Editing a Nanobody Against the Flagellar Protein FliT

The target, FliT from Silvimonas, was represented by this sequence: MVAPDMQAVYGEMEACCARMLLSAQSRDWDDFLQTAGRFNEISNTLGDIDWQGMQQDQRETLAMLMRTAQAQIDAIVPLAMARRQELMGSIRSLQTGDKMRRMYGS

The starting binder was a nanobody of 118 residues: QVQLVQSGGGLVQAGGSLRLSCAASVRIEGFIFLGWYRQAPGKQRELVADIIFGFLVLYADSGKGRFTISRDNAKNTVYLQMNRLKPEDTAVYYCHAIYNDDDDSDAWGQGTQVTVSS

Here is the predicted structure of the unmutated complex.
Amino acid sequence: MVAPDMQAVYGEMEACCARMLLSAQSRDWDDFLQTAGRFNEISNTLGDIDWQGMQQDQRETLAMLMRTAQAQIDAIVPLAMARRQELMGSIRSLQTGDKMRRMYGS
Amino acid sequence: QVQLVQSGGGLVQAGGSLRLSCAASVRIEGFIFLGWYRQAPGKQRELVADIIFGFLVLYADSGKGRFTISRDNAKNTVYLQMNRLKPEDTAVYYCHAIYNDDDDSDAWGQGTQVTVSS
Repeated sequence: MVAPDMQAVYGEMEACCARMLLSAQSRDWDDFLQTAGRFNEISNTLGDIDWQGMQQDQRETLAMLMRTAQAQIDAIVPLAMARRQELMGSIRSLQTGDKMRRMYGS
Repeated sequence: QVQLVQSGGGLVQAGGSLRLSCAASVRIEGFIFLGWYRQAPGKQRELVADIIFGFLVLYADSGKGRFTISRDNAKNTVYLQMNRLKPEDTAVYYCHAIYNDDDDSDAWGQGTQVTVSS
């Protein structure tokens, strides 16, 4: 069993966030879901971070990757919420068949 | 069909706390959206808190800093911890999930009344 390089693992997670942001901006939700699944798989292999057990340069690098990924996630959130509204409209239309209710969605 | 069964809620004085629970009939790890909405009389249903793609957490401004969403995957349950409650938090609270299947589907909990007296 090989212990993962924490910088490489968090680098892959940041790359997933970057790809998810691009997918959301281009409305490629299939690619978004696949990439989110990969992100979750990687994140599930991580335990709690032992910040005190790290060297200072390791802590600084990891914090930078996390900050970068967080900024990408912050940009993803409003796009994901808009997608939620699209899905709610589509689901409600299929369930009710009422086109007028979609027009009143605010 | 996914079923969401809510519990918790009730009457509490302003400044008090409540925890709402919502148990799913299936595993919740794969839900695309899993969260809480509320609807006060005469108002539109509004988002309160959401767990997005199993890892992102979003709070509406109305409850930010006072409300905490969490989940227990072993119990297939999502929670809303509401602290420092105000009369304007009075509403019916609903849990909601969107899950990925052949046609993307959703489920709503039955609703629970939260009443905050001044």

The site lay on the target's helices and combined hydrophobic residues, such as Met20, Phe32, Leu33, Phe39, Val77, Met81, Leu87, Met88 and Ile91, with polar ones, including Asn40, Arg83 and Arg84. All three binding loops of the nanobody reached it: CDR1 through Ile32 and Phe33, CDR2 through Asp50, Phe53, Phe55 and Leu58, and CDR3 through His96, Ile98 and Asp106. Numbering ran sequentially along each chain, without an antibody numbering scheme.

All structures and changes in binding were computed from modelled interfaces, and none was measured. Each variant was built on the best design so far, called the current lead, and compared with it. Edits always refer to the binder.

Ile32Glu, in CDR1, was expected to help. The isoleucine had rested against target Leu33, whereas the glutamate formed a salt bridge with target Arg83. Binder Phe33 also gained contact with that arginine, and binder Ile52 with target Met81 and Arg84. Pairing opposite charges was probably worth more here than the hydrophobic contact given up. This variant became the current lead.

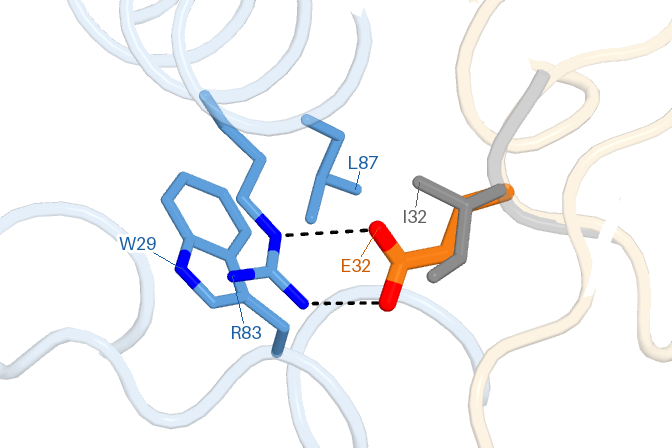
Ile32Glu near target Trp29, Arg83 and Leu87, with the old binder laid onto the new pose, the old side chain gray, the new one orange and target residues blue. Each close-up shows one of several predicted models, with close polar atoms joined by dashes; the text goes by what most predictions agree on, which may be fewer bonds.

Asp50Glu + His96Leu was expected to hurt badly. The longer acid in CDR2 kept the salt bridge to target Arg84, but the leucine in CDR3 only grazed target Met88, against which the histidine had packed. Binder Phe33 and Ile52 also lost some of their new contacts. Keeping the charge pair was not enough, although neither edit could be blamed separately.

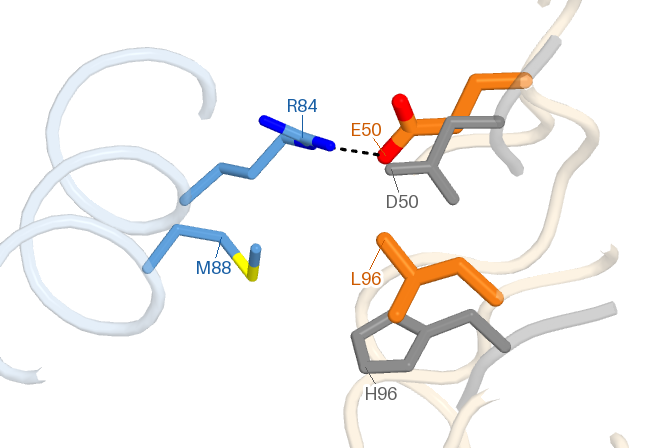
Asp50Glu + His96Leu beside target Arg84 and Met88.

Ile52Leu + Asp104Pro was expected to help. In CDR2, the leucine stayed against target Arg84 and traded Met81 for Ala80. In CDR3, the aspartate had scarcely reached target Leu87, while the proline lay against both Leu87 and Ile91. A nonpolar ring plausibly suited that greasy surface better than a charge, though the credit belonged to the pair. Despite losing a hydrogen bond from binder Asn100 to target Asp30, this variant became the current lead.

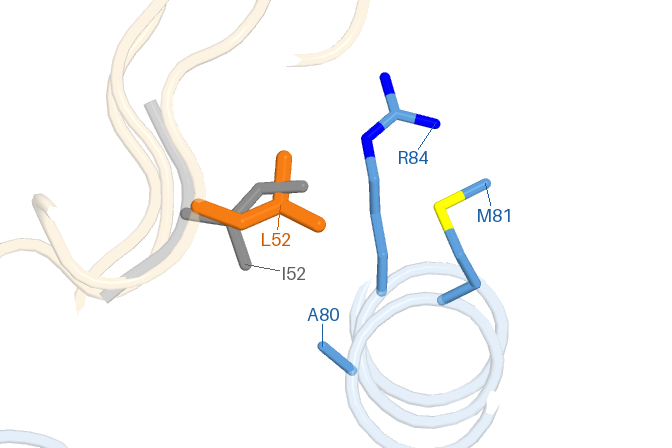
Ile52Leu beside target Ala80, Met81 and Arg84.

Glu29Ile + Gly54Pro was expected to hurt. Position 29 in CDR1 went from brushing target Leu33 to making no steady contact. In CDR2, the proline touched target Ala36 and Asn40, but the glycine's backbone hydrogen bond to Asn40 disappeared, and binder Leu52 left target Ala80 and Arg84. Proline restricts the backbone and has no amide hydrogen, so it may have disturbed the loop.

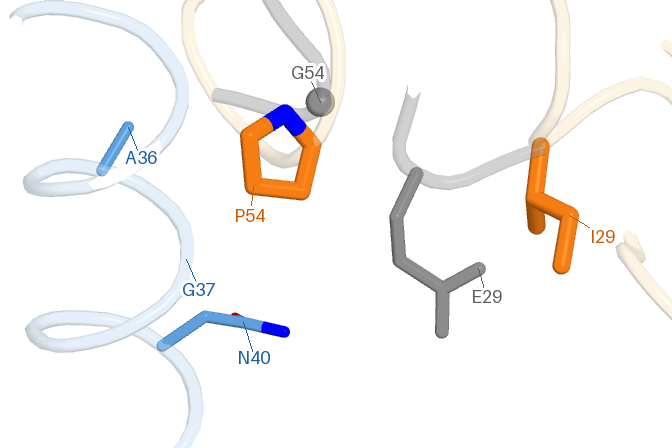
Glu29Ile + Gly54Pro, with target Ala36, Gly37 and Asn40.

A large penalty came with Pro104Trp, which was expected to hurt. The tryptophan covered target Leu87 and Ile91, just as the proline had. Elsewhere, however, binder Glu32, Leu52 and Phe55 lost contact with target Leu87, Arg84 and Ile73, respectively. The bulky ring, or the loss of proline's rigidity, may have shifted how the whole nanobody sat.

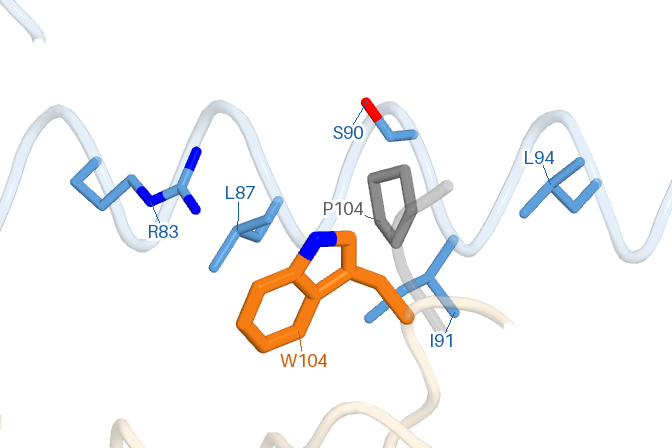
Pro104Trp among target Arg83, Leu87, Ser90, Ile91 and Leu94.

Glu29Tyr was also expected to hurt. The glutamate had only skimmed target Leu33, and the tyrosine found no stable partner. The peripheral contacts lost with Pro104Trp were lost again. The local contacts did not explain the result, which suggested an indirect effect on the loop or the pose.

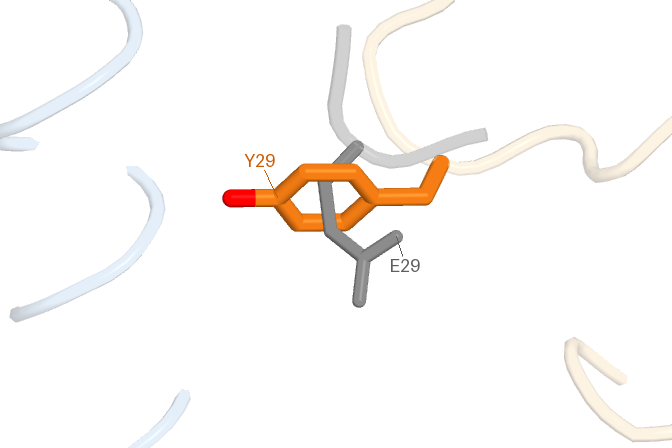
Glu29Tyr, with no target residue close enough to be drawn.

Leu56Ile + Ser105Val was expected to help. The edited positions kept their roles: residue 56 in CDR2 lay against target Val77, and residue 105 in CDR3 just reached target Ile91. Nearby, the backbone hydrogen bond to target Asn40 passed from binder Gly54 to Phe53, and binder Phe55 gained target Phe32. A better seating of CDR2 may have outweighed the contacts lost at target Leu87 and Met88. This variant became the current lead.

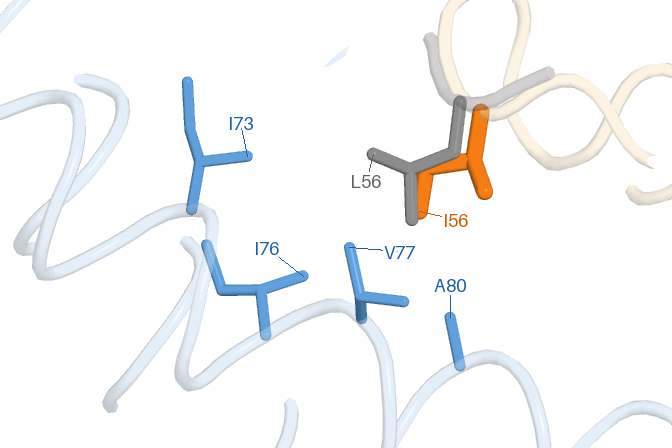
Leu56Ile near target Ile73, Ile76, Val77 and Ala80.

Phe55His was expected to hurt severely. The phenylalanine in CDR2 had nestled among target Met20, Phe32, Ala36 and Phe39, and the histidine retained only Phe39. Neighboring binder Ile56 also slid from target Val77 to Ile73. Since this edit stood alone, it pointed to a hydrophobic pocket poorly suited to a polar ring.

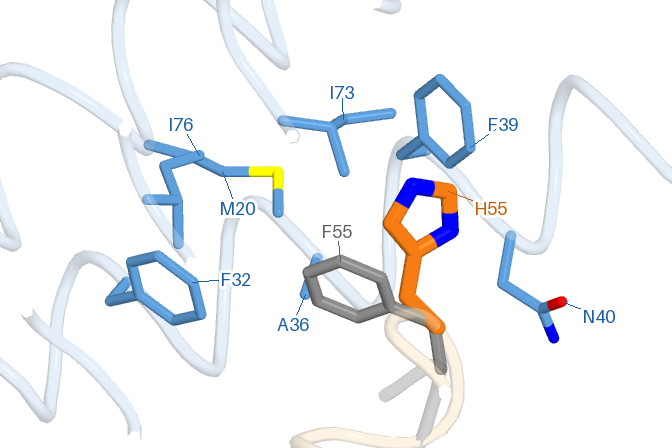
Phe55His among target Met20, Phe32, Ala36, Phe39, Asn40, Ile73 and Ile76.

Gly54Tyr + Phe55Trp was expected to hurt greatly. Where the glycine had hardly touched the target, the tyrosine spread over Leu33, Ala36 and Gly37. The tryptophan kept target Met20 and Phe39, reached Asn40 and Ile73, and hydrogen bonded to the Ala36 backbone. Yet target Phe32 was no longer engaged by position 55, binder Phe53 lost its bond to Asn40, and binder Ile56 left Val77. The added bulk seemed to displace the loop.

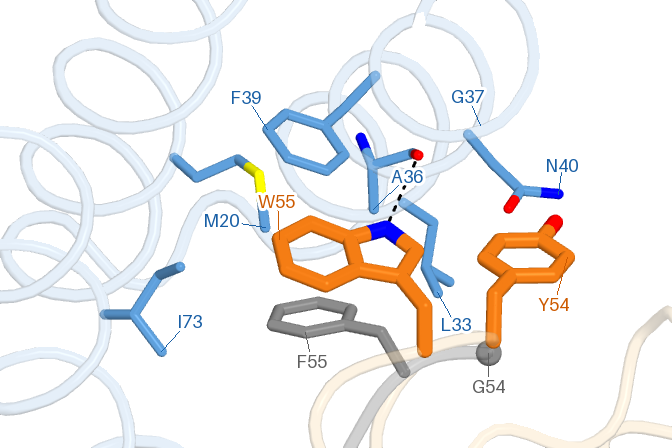
Gly54Tyr + Phe55Trp against target Met20, Leu33, Ala36, Gly37, Phe39, Asn40 and Ile73.

Gly30Ile + Asn100Ser was expected to make little difference. Position 30 in CDR1 stayed at the fringe of target Leu33, and position 100 in CDR3 at the fringe of Arg83. Binder Pro104 gained target Leu94, while binder His96 lost Met88 and binder Asp106 lost its hydrogen bond to Gln95. Both edited positions appeared peripheral, and the current lead was kept.

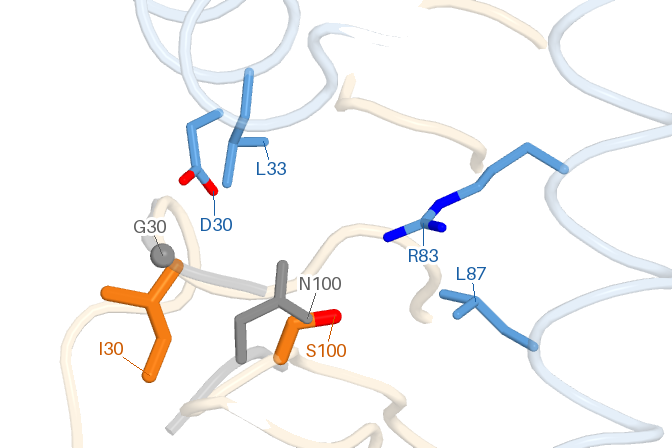
Gly30Ile + Asn100Ser near target Asp30, Leu33, Arg83 and Leu87.

Phe33Val was expected neither to help nor to hurt. The CDR1 ring had lain across target Arg83, Arg84 and Leu87, whereas the valine only brushed the latter two. Neighbors may have compensated, since binder Glu32 reached target Leu87 and binder Phe53 reached Arg83. A well-packed residue thus proved replaceable in the model, but the edit was not adopted.

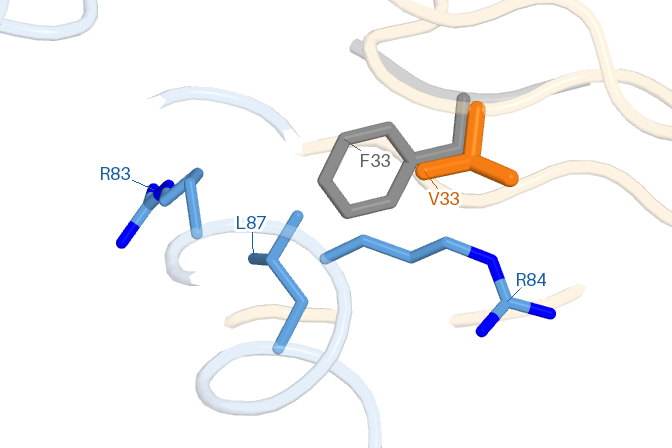
Phe33Val beside target Arg83, Arg84 and Leu87.

Leu52Ile + Phe55Gly was expected to hurt substantially. The leucine had spanned target Ala80, Met81 and Arg84, and the isoleucine held only Met81. Glycine vacated the pocket around target Met20 and Phe39, while binder Phe53 lost its bond to Asn40. The empty pocket was a likely cause, although the return to isoleucine could have contributed.

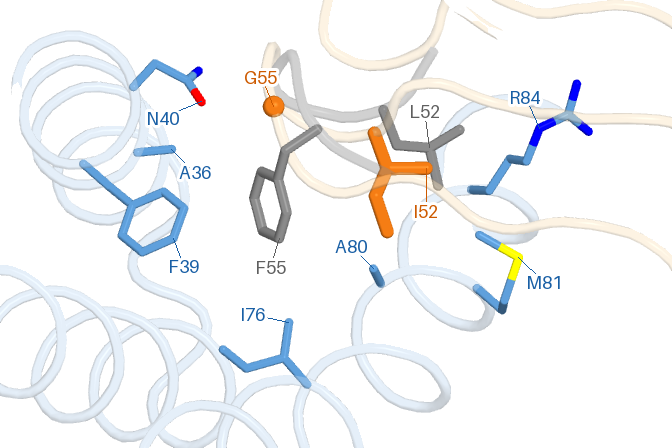
Leu52Ile + Phe55Gly, with target Ala36, Phe39, Asn40, Ile76, Ala80, Met81 and Arg84.

Gly30Val + Phe53Pro was expected to hurt heavily. The valine made no lasting contact. The phenylalanine in CDR2 had packed against target Trp29, Phe32, Leu33 and Ala80 while its backbone bonded to Asn40, but the proline merely grazed Leu33. Binder Phe55 also lost target Phe32. Side-chain packing and backbone geometry changed together, so this variant could not distinguish their importance.

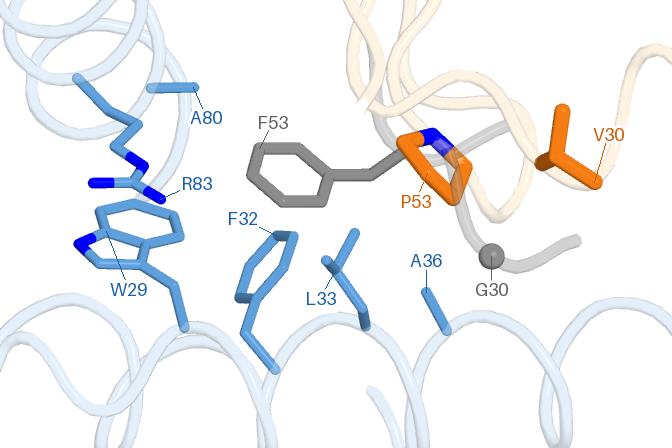
Gly30Val + Phe53Pro near target Trp29, Phe32, Leu33, Ala36, Ala80 and Arg83.

With Gly30Glu + Val105Thr, essentially no change was expected. As before, position 30 skimmed target Leu33 and position 105 skimmed target Ile91, and no other contact changed. These edge positions seemed to accept polar side chains without benefiting from them. The current lead stayed.

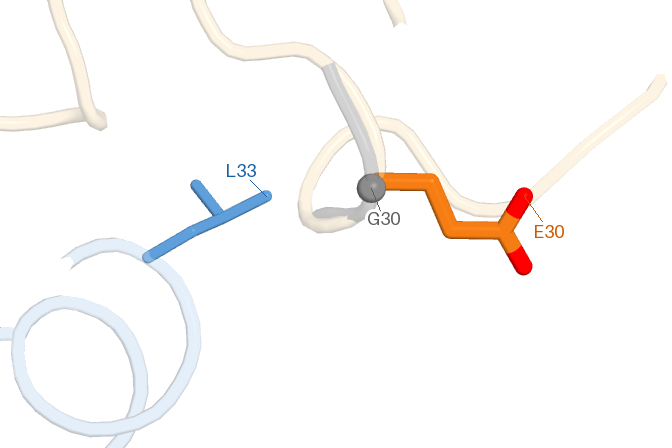
Gly30Glu beside target Leu33.

Asn100Ser + Val105Ala was likewise expected to be neutral and was not carried forward. The smaller CDR3 side chains remained in marginal contact with target Arg83 and Ile91. Binder Pro104 gained target Ser90, and binder His96 lost Met88. The tolerance of both threonine and alanine at 105 hinted that Leu56Ile had been the more important half of the earlier pair, though it was never tested alone.

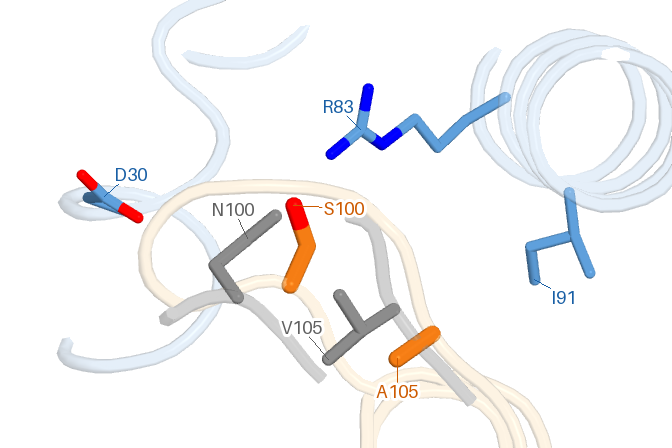
Asn100Ser + Val105Ala near target Asp30, Arg83 and Ile91.

Phe53Gly + Phe55Val was expected to leave binding about the same. Glycine gave up all the ring's packing but preserved the backbone hydrogen bond to target Asn40. Valine still reached target Met20, Ala36 and Phe39, while binder Leu52 and Glu32 took over target Phe32 and Leu33. The loop apparently could do without its aromatic rings when the backbone bond held and the pocket stayed occupied. The current lead was retained.

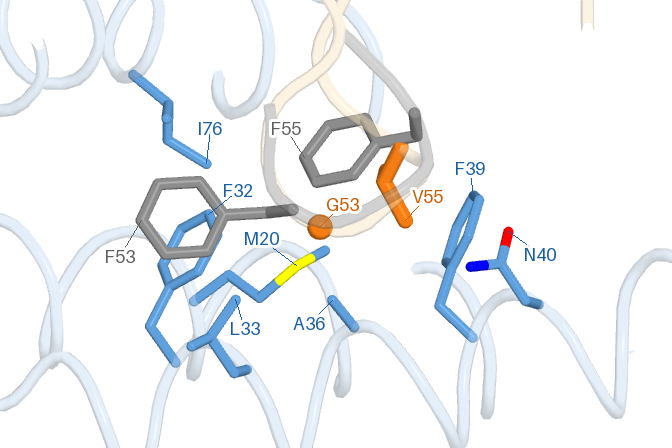
Phe53Gly + Phe55Val among target Met20, Phe32, Leu33, Ala36, Phe39, Asn40 and Ile76.

Gly54Arg alone was expected to hurt a great deal. The glycine had sat lightly by target Asn40, and the arginine added only glancing contacts with Leu33 and Gly37. Meanwhile, binder Phe53 lost its bond to Asn40, and binder Leu52 and Ile56 left target Arg84 and Val77. Glycine can adopt backbone angles that strain other residues, and the CDR2 turn may have depended on this.

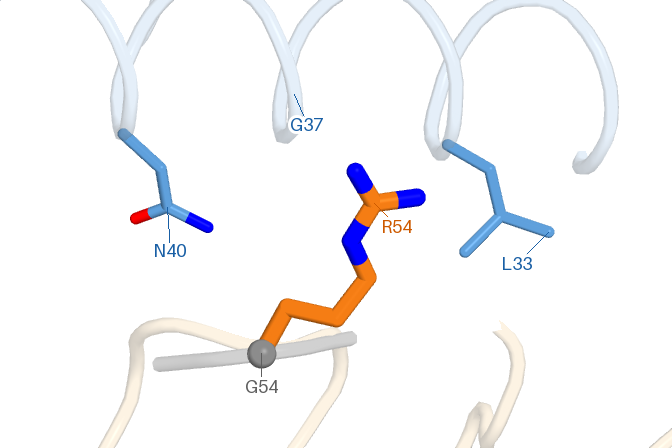
Gly54Arg beside target Leu33, Gly37 and Asn40.

Glu29Tyr + Gly54Ser was expected to hurt markedly. The tyrosine just reached target Gly37, and the serine, like the glycine, only brushed Asn40. Framework Tyr37 of the binder lost its hydrogen bond to target Arg84, and binder Leu52 lost that arginine too. Glu29Tyr had been unfavorable on an earlier lead, but the larger penalty here suggested that even a small side chain at 54 was unwelcome.

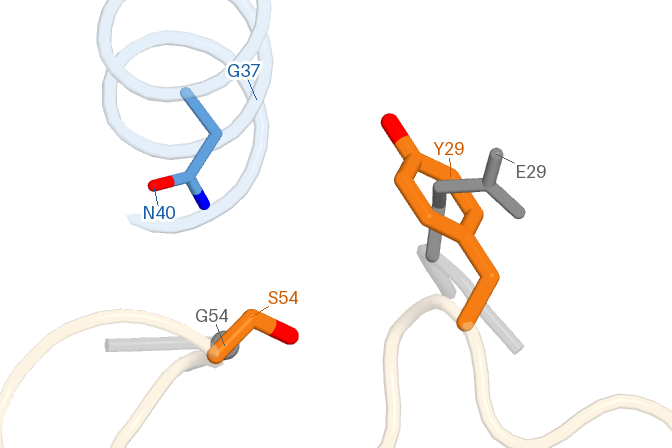
Glu29Tyr + Gly54Ser near target Gly37 and Asn40.

Phe55Val + Asp106Val was expected to hurt. This time the valine at 55 held only target Ala36, and the backbone bond to Asn40 moved from binder Phe53 to Gly54. In CDR3, the other valine kept target Ile91 but could not reproduce the aspartate's hydrogen bond to Gln95. That bond had also been lost in a neutral variant, so poorer filling of the pocket was a plausible cause, though neither edit was isolated.

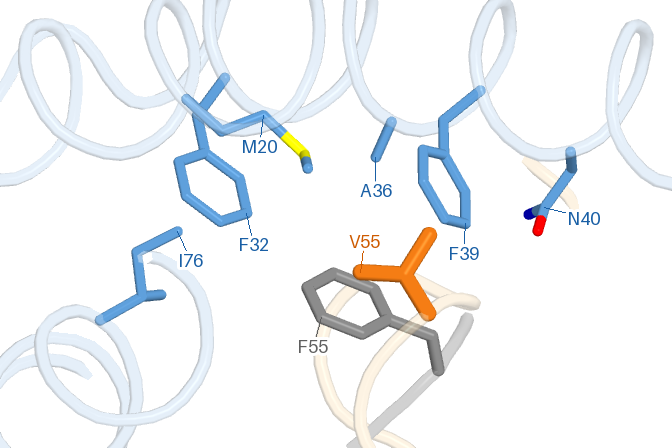
Phe55Val among target Met20, Phe32, Ala36, Phe39, Asn40 and Ile76.

The best design overall carried Ile32Glu + Ile52Leu + Leu56Ile + Asp104Pro + Ser105Val. It was predicted to bind far better than the starting nanobody, with a confidently modelled interface.

Its sequence was: QVQLVQSGGGLVQAGGSLRLSCAASVRIEGFEFLGWYRQAPGKQRELVADILFGFIVLYADSGKGRFTISRDNAKNTVYLQMNRLKPEDTAVYYCHAIYNDDDPVDAWGQGTQVTVSS

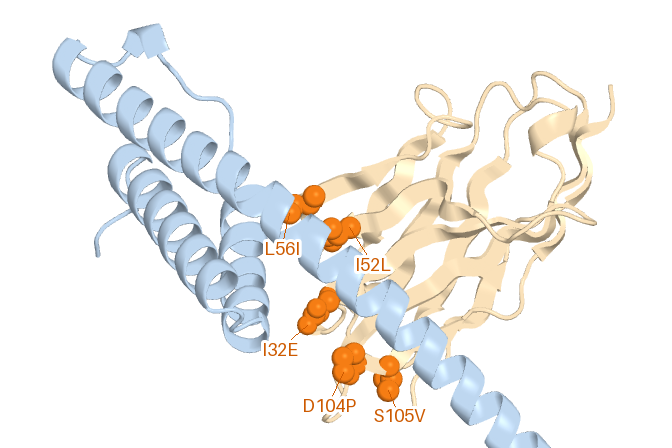
The final complex, with the target pale blue, the binder pale orange and the side chains that differ from the start as orange spheres.

The predictions favored a binder that met the target's arginines with acids: Glu32 opposite Arg83, and Asp50, supported by Tyr37, opposite Arg84. Along the neighboring hydrophobic surface, they favored moderately sized nonpolar side chains, with binder Leu52 and Leu58 around target Met81, Ile56 on Val77, and Ile98 and Pro104 on Leu87 and Ile91.

CDR2 appeared most demanding. The predictions favored a hydrophobic residue at binder position 55, most reliably phenylalanine, in the pocket formed by target Met20, Phe32, Ala36 and Phe39. They also favored glycine at 54 and a backbone at 53 able to bond to target Asn40. Binder positions 30, 33, 100 and 105 allowed more freedom. The changes to avoid were any tested replacement of Gly54, a polar ring or no side chain at 55, proline at 53, tryptophan at 104, large hydrophobic residues at 29, and the pair Asp50Glu + His96Leu. Extra contacts brought no predicted benefit when they unsettled the seating of CDR2.